User: An isoleucine on one of the target's helices sits at the centre of this site, ringed by nanobody side chains. The target is an HTH LuxR-type domain-containing protein from Aureimonas.

Target sequence: MDAAPNDEQRVAFTRRKVEHRKTFETFQIDEGFARKLRAFGDRYQLTMAELRLVIVLQEGRGLKAAARRIGVGYETVRTQVKSVFIKTGTKRQADVVTLLASFSES

Starting nanobody: QVQLVESGGGSVQPGESLRLSCQASGRVFDILAMAWYRQAPGKQRELVARILNDGSTQYGDSAWGRFTISRDNTRNTVYLQMTSLNVEDTAVYYCNGAYPDPDDPFAIEDYWGRGTQVTVSS

Folding the sequences together gives this model.
Amino acid sequence: MDAAPNDEQRVAFTRRKVEHRKTFETFQIDEGFARKLRAFGDRYQLTMAELRLVIVLQEGRGLKAAARRIGVGYETVRTQVKSVFIKTGTKRQADVVTLLASFSES
Amino acid sequence: QVQLVESGGGSVQPGESLRLSCQASGRVFDILAMAWYRQAPGKQRELVARILNDGSTQYGDSAWGRFTISRDNTRNTVYLQMTSLNVEDTAVYYCNGAYPDPDDPFAIEDYWGRGTQVTVSS
Repeated sequence: MDAAPNDEQRVAFTRRKVEHRKTFETFQIDEGFARKLRAFGDRYQLTMAELRLVIVLQEGRGLKAAARRIGVGYETVRTQVKSVFIKTGTKRQADVVTLLASFSES
Repeated sequence: QVQLVESGGGSVQPGESLRLSCQASGRVFDILAMAWYRQAPGKQRELVARILNDGSTQYGDSAWGRFTISRDNTRNTVYLQMTSLNVEDTAVYYCNGAYPDPDDPFAIEDYWGRGTQVTVSS
């Protein structure tokens, strides 16, 4: 019988699950898309902040609108979006949207 | 002008190790990430490893825990430590640097080195 995760691992896992749930409720993400987004974020090692940005970018919003929707500064979004592009191997918003759209086919 | 210069390639036997280096010059304060890609004959170029400014790393499927990327910011140099090399690792290894696109606040642009050959054969 495998050993149960230690308390530190259980707390970190629970915290990330709570963060996912809060994000998906805020953006009204259905369960199918939520599973896709979790898998996408895990595959490309995105932070929760970066994953929230991906959600807003796939809606077709510009950077300033994305900043307002997320509640952070414009320069923060500029930095985060470049990190998303680098981590996903893309160069611009349209590439990320396309990559996310095709991701669920695995 | 951005330049990325690879070194450390060569011929080795299976099971041996190599350390690749890539030194960046030009726009060195703009670098967002540095990476190693490789391309074997007849195959598409693939990511081997990437290191971002915050020190976080990504590894391609081909690395399988055998390769380690690291960075020396004082020399603007990135390293790829390759261990347990096998014939499948034979390829040209390319350094890549990711930079802000000065004309598009939503975009990045990248630059490529000329590549360094790694050959693994008995």

How do the two meet?

Model: All structures and binding effects here come from computation, not measurement. Numbering is sequential along each chain, not by an antibody scheme. The isoleucine is target I86, surrounded by binder L32 and A33 in CDR1, R50 and L52 in CDR2, and A98 in CDR3. The rest of CDR3 reaches target L63, R78, K82, F85 and K91. Each trial edits the binder and is compared with the running best.

User: What consequence do L52E and I108L together have for binding?

Model: Predicted binding becomes much weaker. Binder L52 rests against target I86 and K87, while I108 contacts target K82, F85 and K91, with a backbone hydrogen bond to K91. The variant has no reliable docked position. A charge beside I86 could be costly, as could different branching at 108, but the effects cannot be separated. The start remains the running best.

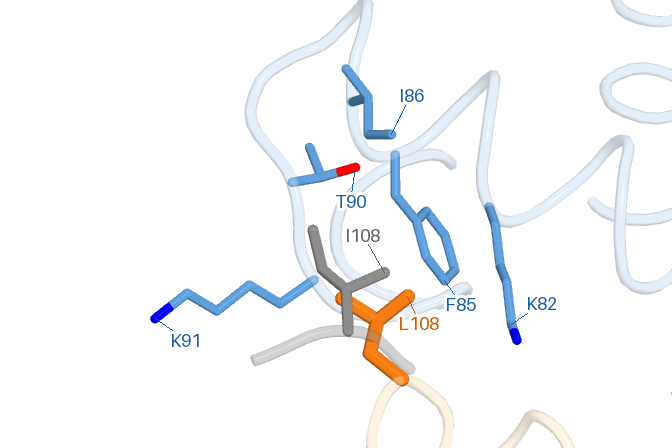
I108L near target K82, F85, I86 and K91, with the old side chain gray, the new one orange and target residues blue. Here and below, any dashes link polar atoms that lie close in one sampled model; the description keeps to bonds found in a majority of the models.

User: In which direction does F106S move binding?

Model: Neither, in the prediction. Binder F106 in CDR3 leans on target L63, whereas serine only grazes L63 and neighbours such as R78 and K82. The ring apparently contributes little overall. The edit is not kept.

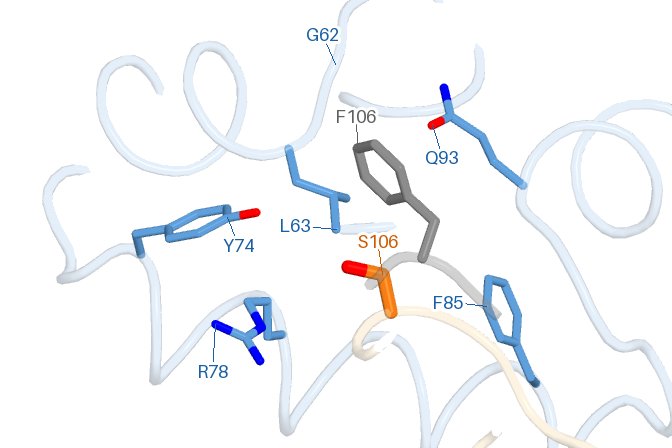
F106S among target L63, Y74, R78 and F85.

User: Is L52F a neutral change?

Model: No, it is predicted to be beneficial. Phenylalanine keeps leucine's contacts with target I86 and K87, and its broad ring probably covers their nonpolar carbons better. Binder Y59 gains a backbone hydrogen bond to target Q45, while binder Q58 loses its bond to the K87 backbone. L52F enters the running best.

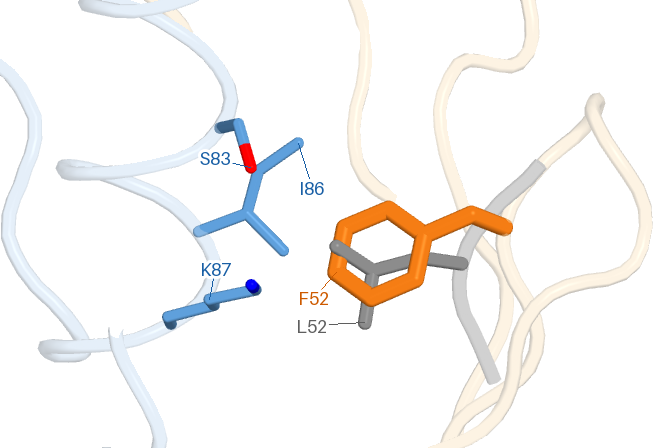
L52F beside target S83, I86 and K87.

User: Would L32F make a stronger or weaker binder?

Model: A much weaker one, by prediction. Binder L32 lies against target K82 and I86, and with phenylalanine no dependable complex emerges. The ring may be too bulky for this side of the helix, so leucine stays.

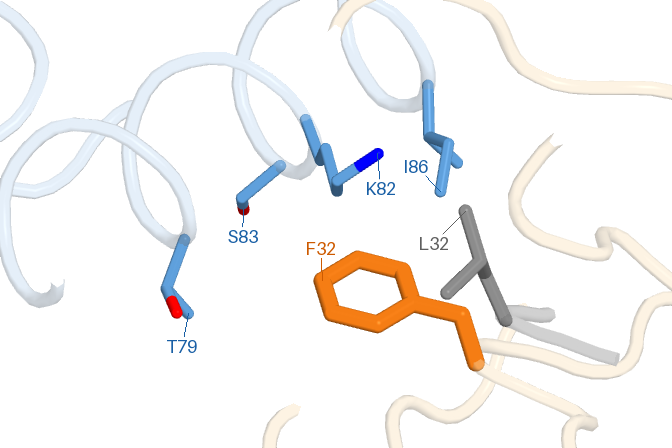
L32F near target T79, K82, S83 and I86.

User: What does D104T do to binding?

Model: Computed binding becomes far weaker. In the running best, binder D104 in CDR3 forms a salt bridge with target R92. Threonine cannot supply that charge, and the variant finds no convincing placement. Its branched side chain might also disturb the loop. D104 stays.

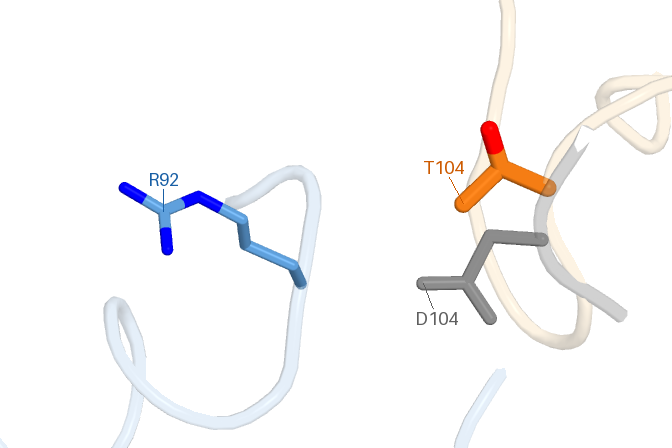
D104T beside target R92.

User: Which way does binding go with F52A?

Model: Sharply downward in the prediction. Binder F52 covers target I86 and K87, and with only a methyl group there, the docking becomes uncertain. The order of phenylalanine, leucine, then alanine suggests that this position rewards nonpolar surface. F52 is retained.

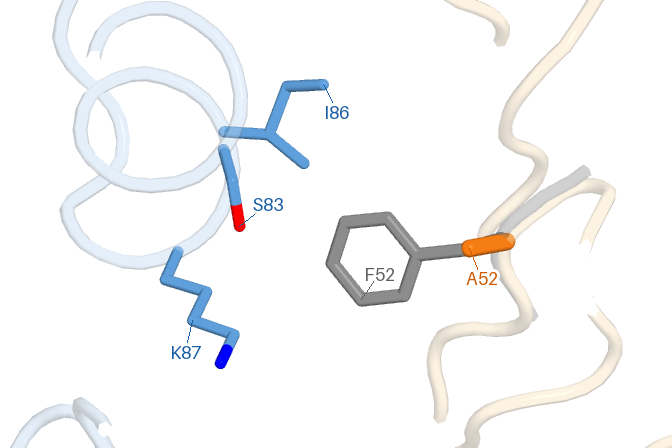
F52A near target S83, I86 and K87, with the variant laid onto the earlier design's pose.

User: Is Q58F neutral for binding?

Model: No, it is predicted to be highly detrimental. Binder Q58 in CDR2 hydrogen-bonds to the backbone of target Y44 and touches Q45 and K87. A phenyl ring cannot make that bond, which may explain why the variant has no trustworthy pose. Glutamine stays.

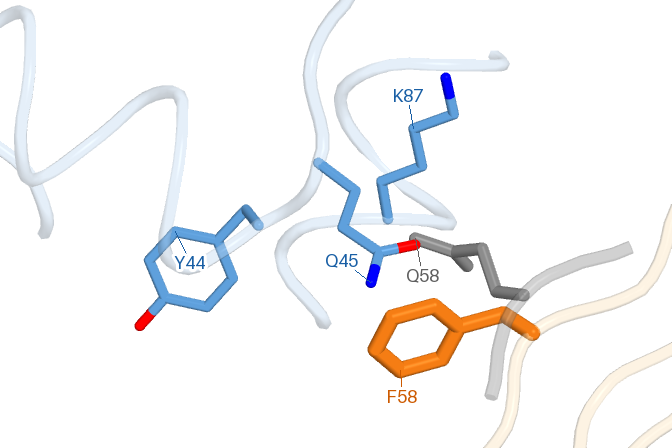
Q58F among target Y44, Q45 and K87.

User: Would you call the F106D variant stronger or weaker?

Model: Much stronger, as modelled. In the running best, binder F106 contacts target L63, Y74 and R78. Aspartate still touches L63 and forms a salt bridge with R78, while binder P105 gains a backbone hydrogen bond to that arginine. Since small, uncharged serine made no difference earlier, the gain probably comes from the charge. F106D is carried forward.

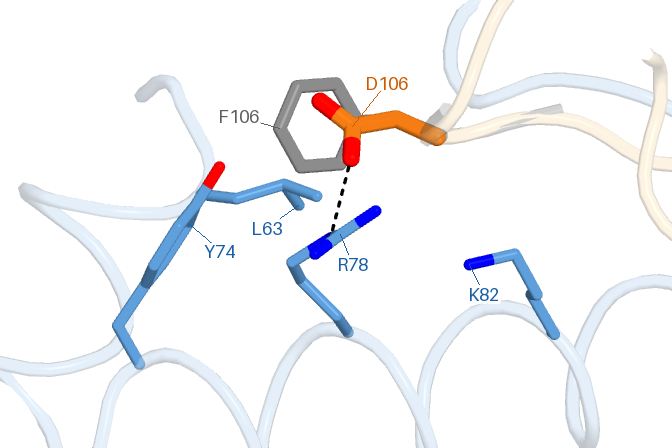
F106D among target L63, Y74, R78 and K82.

User: What follows from combining L32F with I108G?

Model: Predicted binding becomes weaker, and the nanobody docks differently. Binder residue 32 leaves target K82 and I86 for A94 and V97. Binder I108 contacts target K82, F85, I86 and K91, but glycine holds no lasting contact, not even the backbone bond to K91. L32F already fared badly alone, so the glycine's share is unclear. Neither edit is kept.

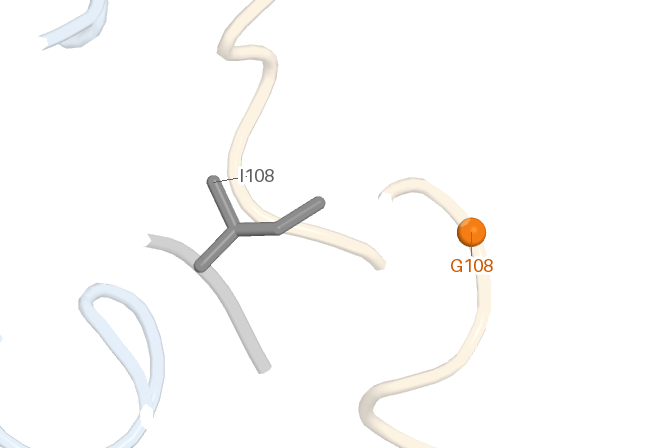
I108G with the old binder laid onto the new pose, where no target residue is close enough to be drawn.

User: In which direction does D110Y shift binding?

Model: Upward: predicted binding improves. Binder D110 in CDR3 has a salt bridge with target K91. Tyrosine gives that up, but lies along target G89, T90 and K91 and hydrogen-bonds to the backbone of F85 and T90. A ring with a polar tip seems to suit this loop better than a charge does. D110Y joins the running best.

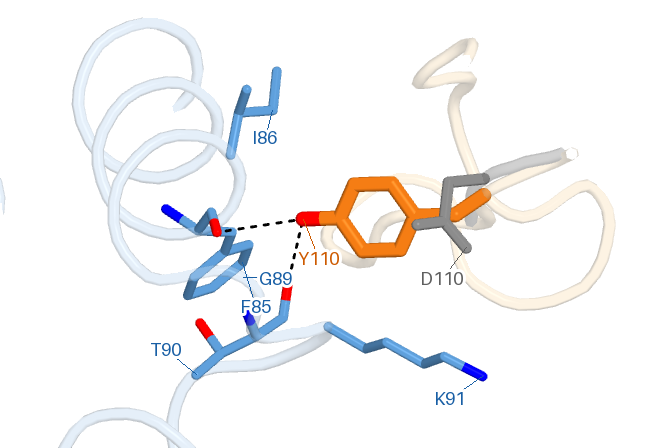
D110Y beside target F85, G89, T90 and K91.

User: Does A98L count as neutral?

Model: No, the prediction is strongly detrimental. Binder A98 sits directly against target I86, and the leucine variant has no credible bound arrangement. There is probably room for little more than a methyl group, so alanine stays.

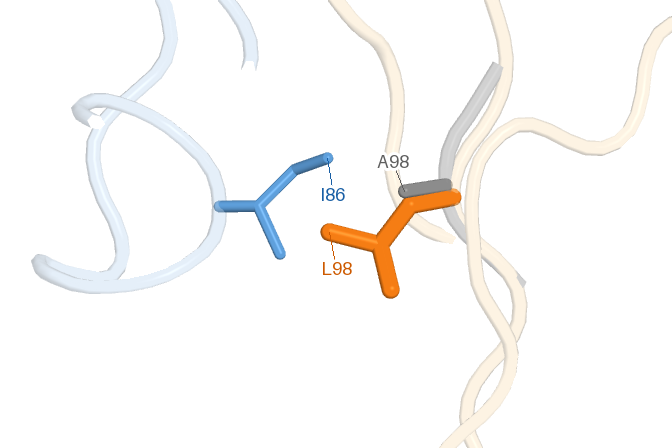
A98L next to target I86.

User: Do Y59N and D104E together give a stronger or weaker binder?

Model: Stronger, by prediction. Binder N59 keeps tyrosine's backbone hydrogen bond to target Q45. Binder D104 has no steady contact in the current running best, whereas the longer glutamate lies against target R92 and forms a salt bridge. Binder Q58 regains its contact and backbone bond with target K87, and binder D106 adds a salt bridge with target K82, though binder P105 loses a backbone bond to K82. Glutamate's reach is a plausible cause, but neither edit is tested alone. Both are carried forward.

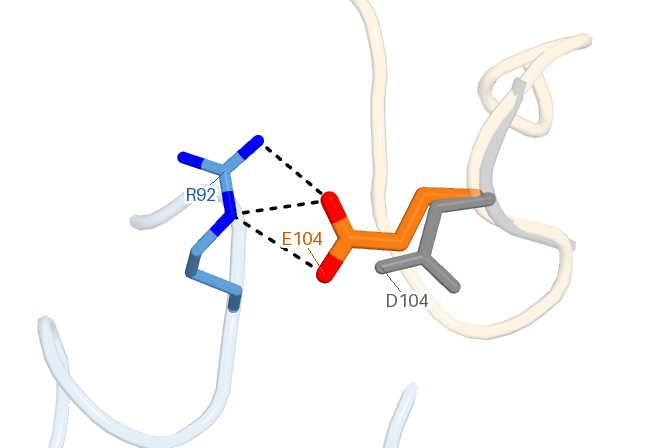
D104E beside target R92.

User: What effect does Y110E have on binding?

Model: Modelled binding becomes much weaker. Glutamate only brushes target K91, losing the tyrosine's contacts along G89 and T90 and its bonds to the F85 and T90 backbone. New contacts from binder L32 to target K82 and binder I108 to target K91 do not compensate. Both acids fare worse than tyrosine here, suggesting that fit matters more than charge. Y110 stays.

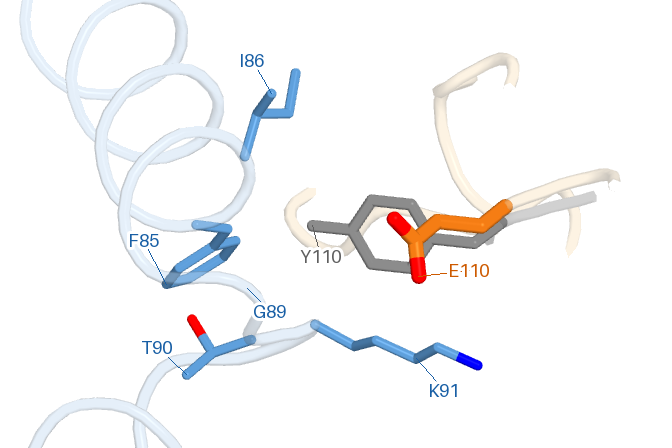
Y110E near target F85, G89, T90 and K91.

User: Which way do T57F and A107E together move binding?

Model: There is no clear predicted change. Binder residue 57 only skims target Q45, whether threonine or phenylalanine. Binder A107 lightly touches target F85, K91 and R92, while glutamate settles against R92 and forms a salt bridge. Binder L32 gains contact with target K82, but binder E104 loses its own bridge to R92, so one pairing seems merely to replace another. Neither edit is adopted.

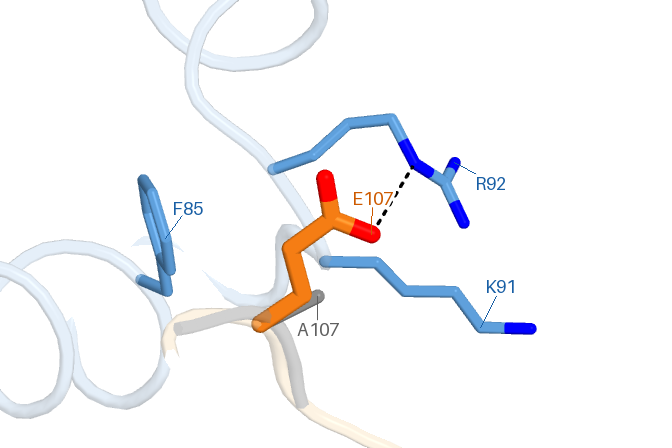
A107E near target F85, K91 and R92.

User: Is A107G a neutral change?

Model: No, it is predicted to be very detrimental. Glycine still grazes target F85 and K91 but no longer R92, and binder D106 loses its salt bridge with target K82. Alanine's faint contacts hardly explain so large a drop. Glycine may instead loosen the loop that positions D106. Alanine is retained.

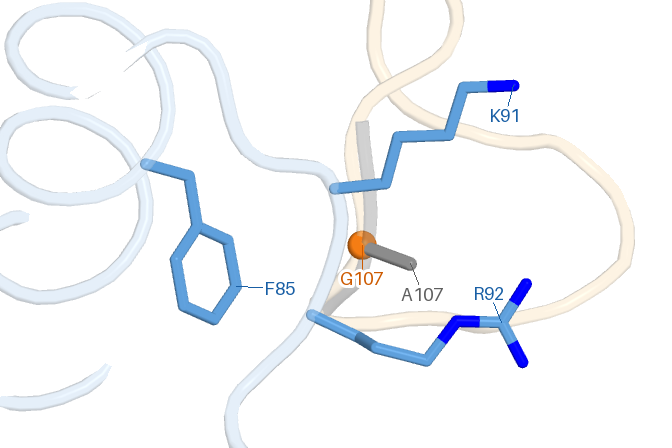
A107G near target F85, K91 and R92.

User: Would A107Q make the binder stronger or weaker?

Model: Neither; predicted binding is comparable to before. Glutamine replaces alanine's light touches with firmer contact on target R92, but binder E104 again loses its salt bridge there. Longer side chains at 107 appear to compete with E104 for that arginine. The running best is unchanged.

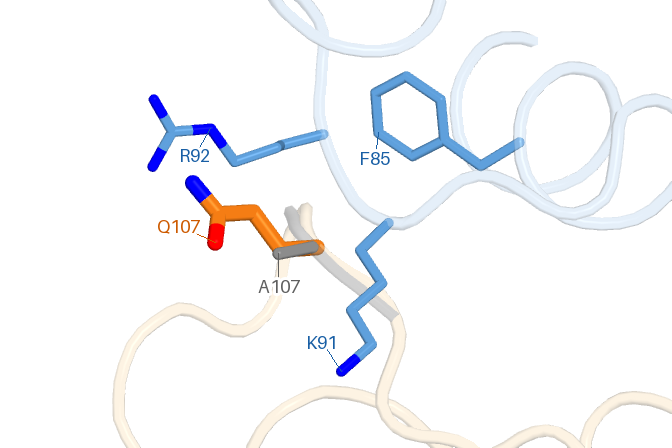
A107Q near target F85, K91 and R92.

User: Which design is best overall?

Model: The one carrying L52F, Y59N, D104E, F106D and D110Y. It is predicted to bind far better than the start, with a confidently modelled interface.

Its sequence: QVQLVESGGGSVQPGESLRLSCQASGRVFDILAMAWYRQAPGKQRELVARIFNDGSTQNGDSAWGRFTISRDNTRNTVYLQMTSLNVEDTAVYYCNGAYPDPDEPDAIEYYWGRGTQVTVSS

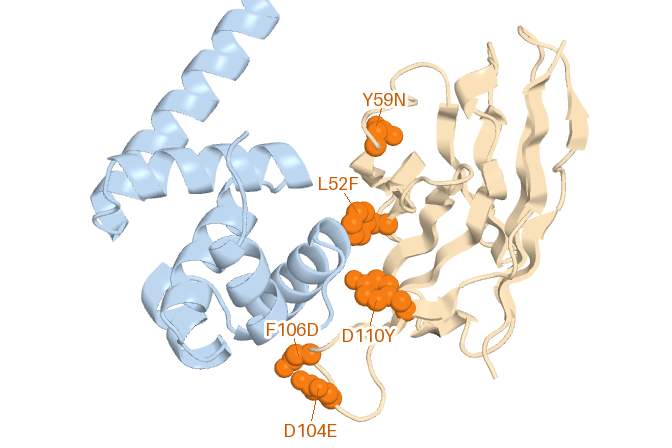
The whole final complex, with the target pale blue, the binder pale orange and side chains that differ from the start as orange spheres.

User: What does this target want from a binder?

Model: The predictions favor a snug enclosure of target I86 by binder L32, A33, R50, F52, A98 and I108. Size matters by position: a large ring suits 52, while 32 does better with leucine and 98 with alanine. Binder I108 also bonds backbone to backbone with target K91, though its side chain is never tested alone.

Around that core, they favor acids at binder 106, facing target R78 and K82, and probably at 104, facing target R92. Target backbone offers further anchors, to glutamine at binder 58 through Y44 and K87, and to tyrosine at binder 110 through F85 and T90.

They argue against added bulk at binder 32 or 98, alanine at 52, phenylalanine at 58, threonine at 104, glycine at 107 and an acid at 110, despite the nearby lysine. A second side chain reaching for target R92 brings no predicted gain.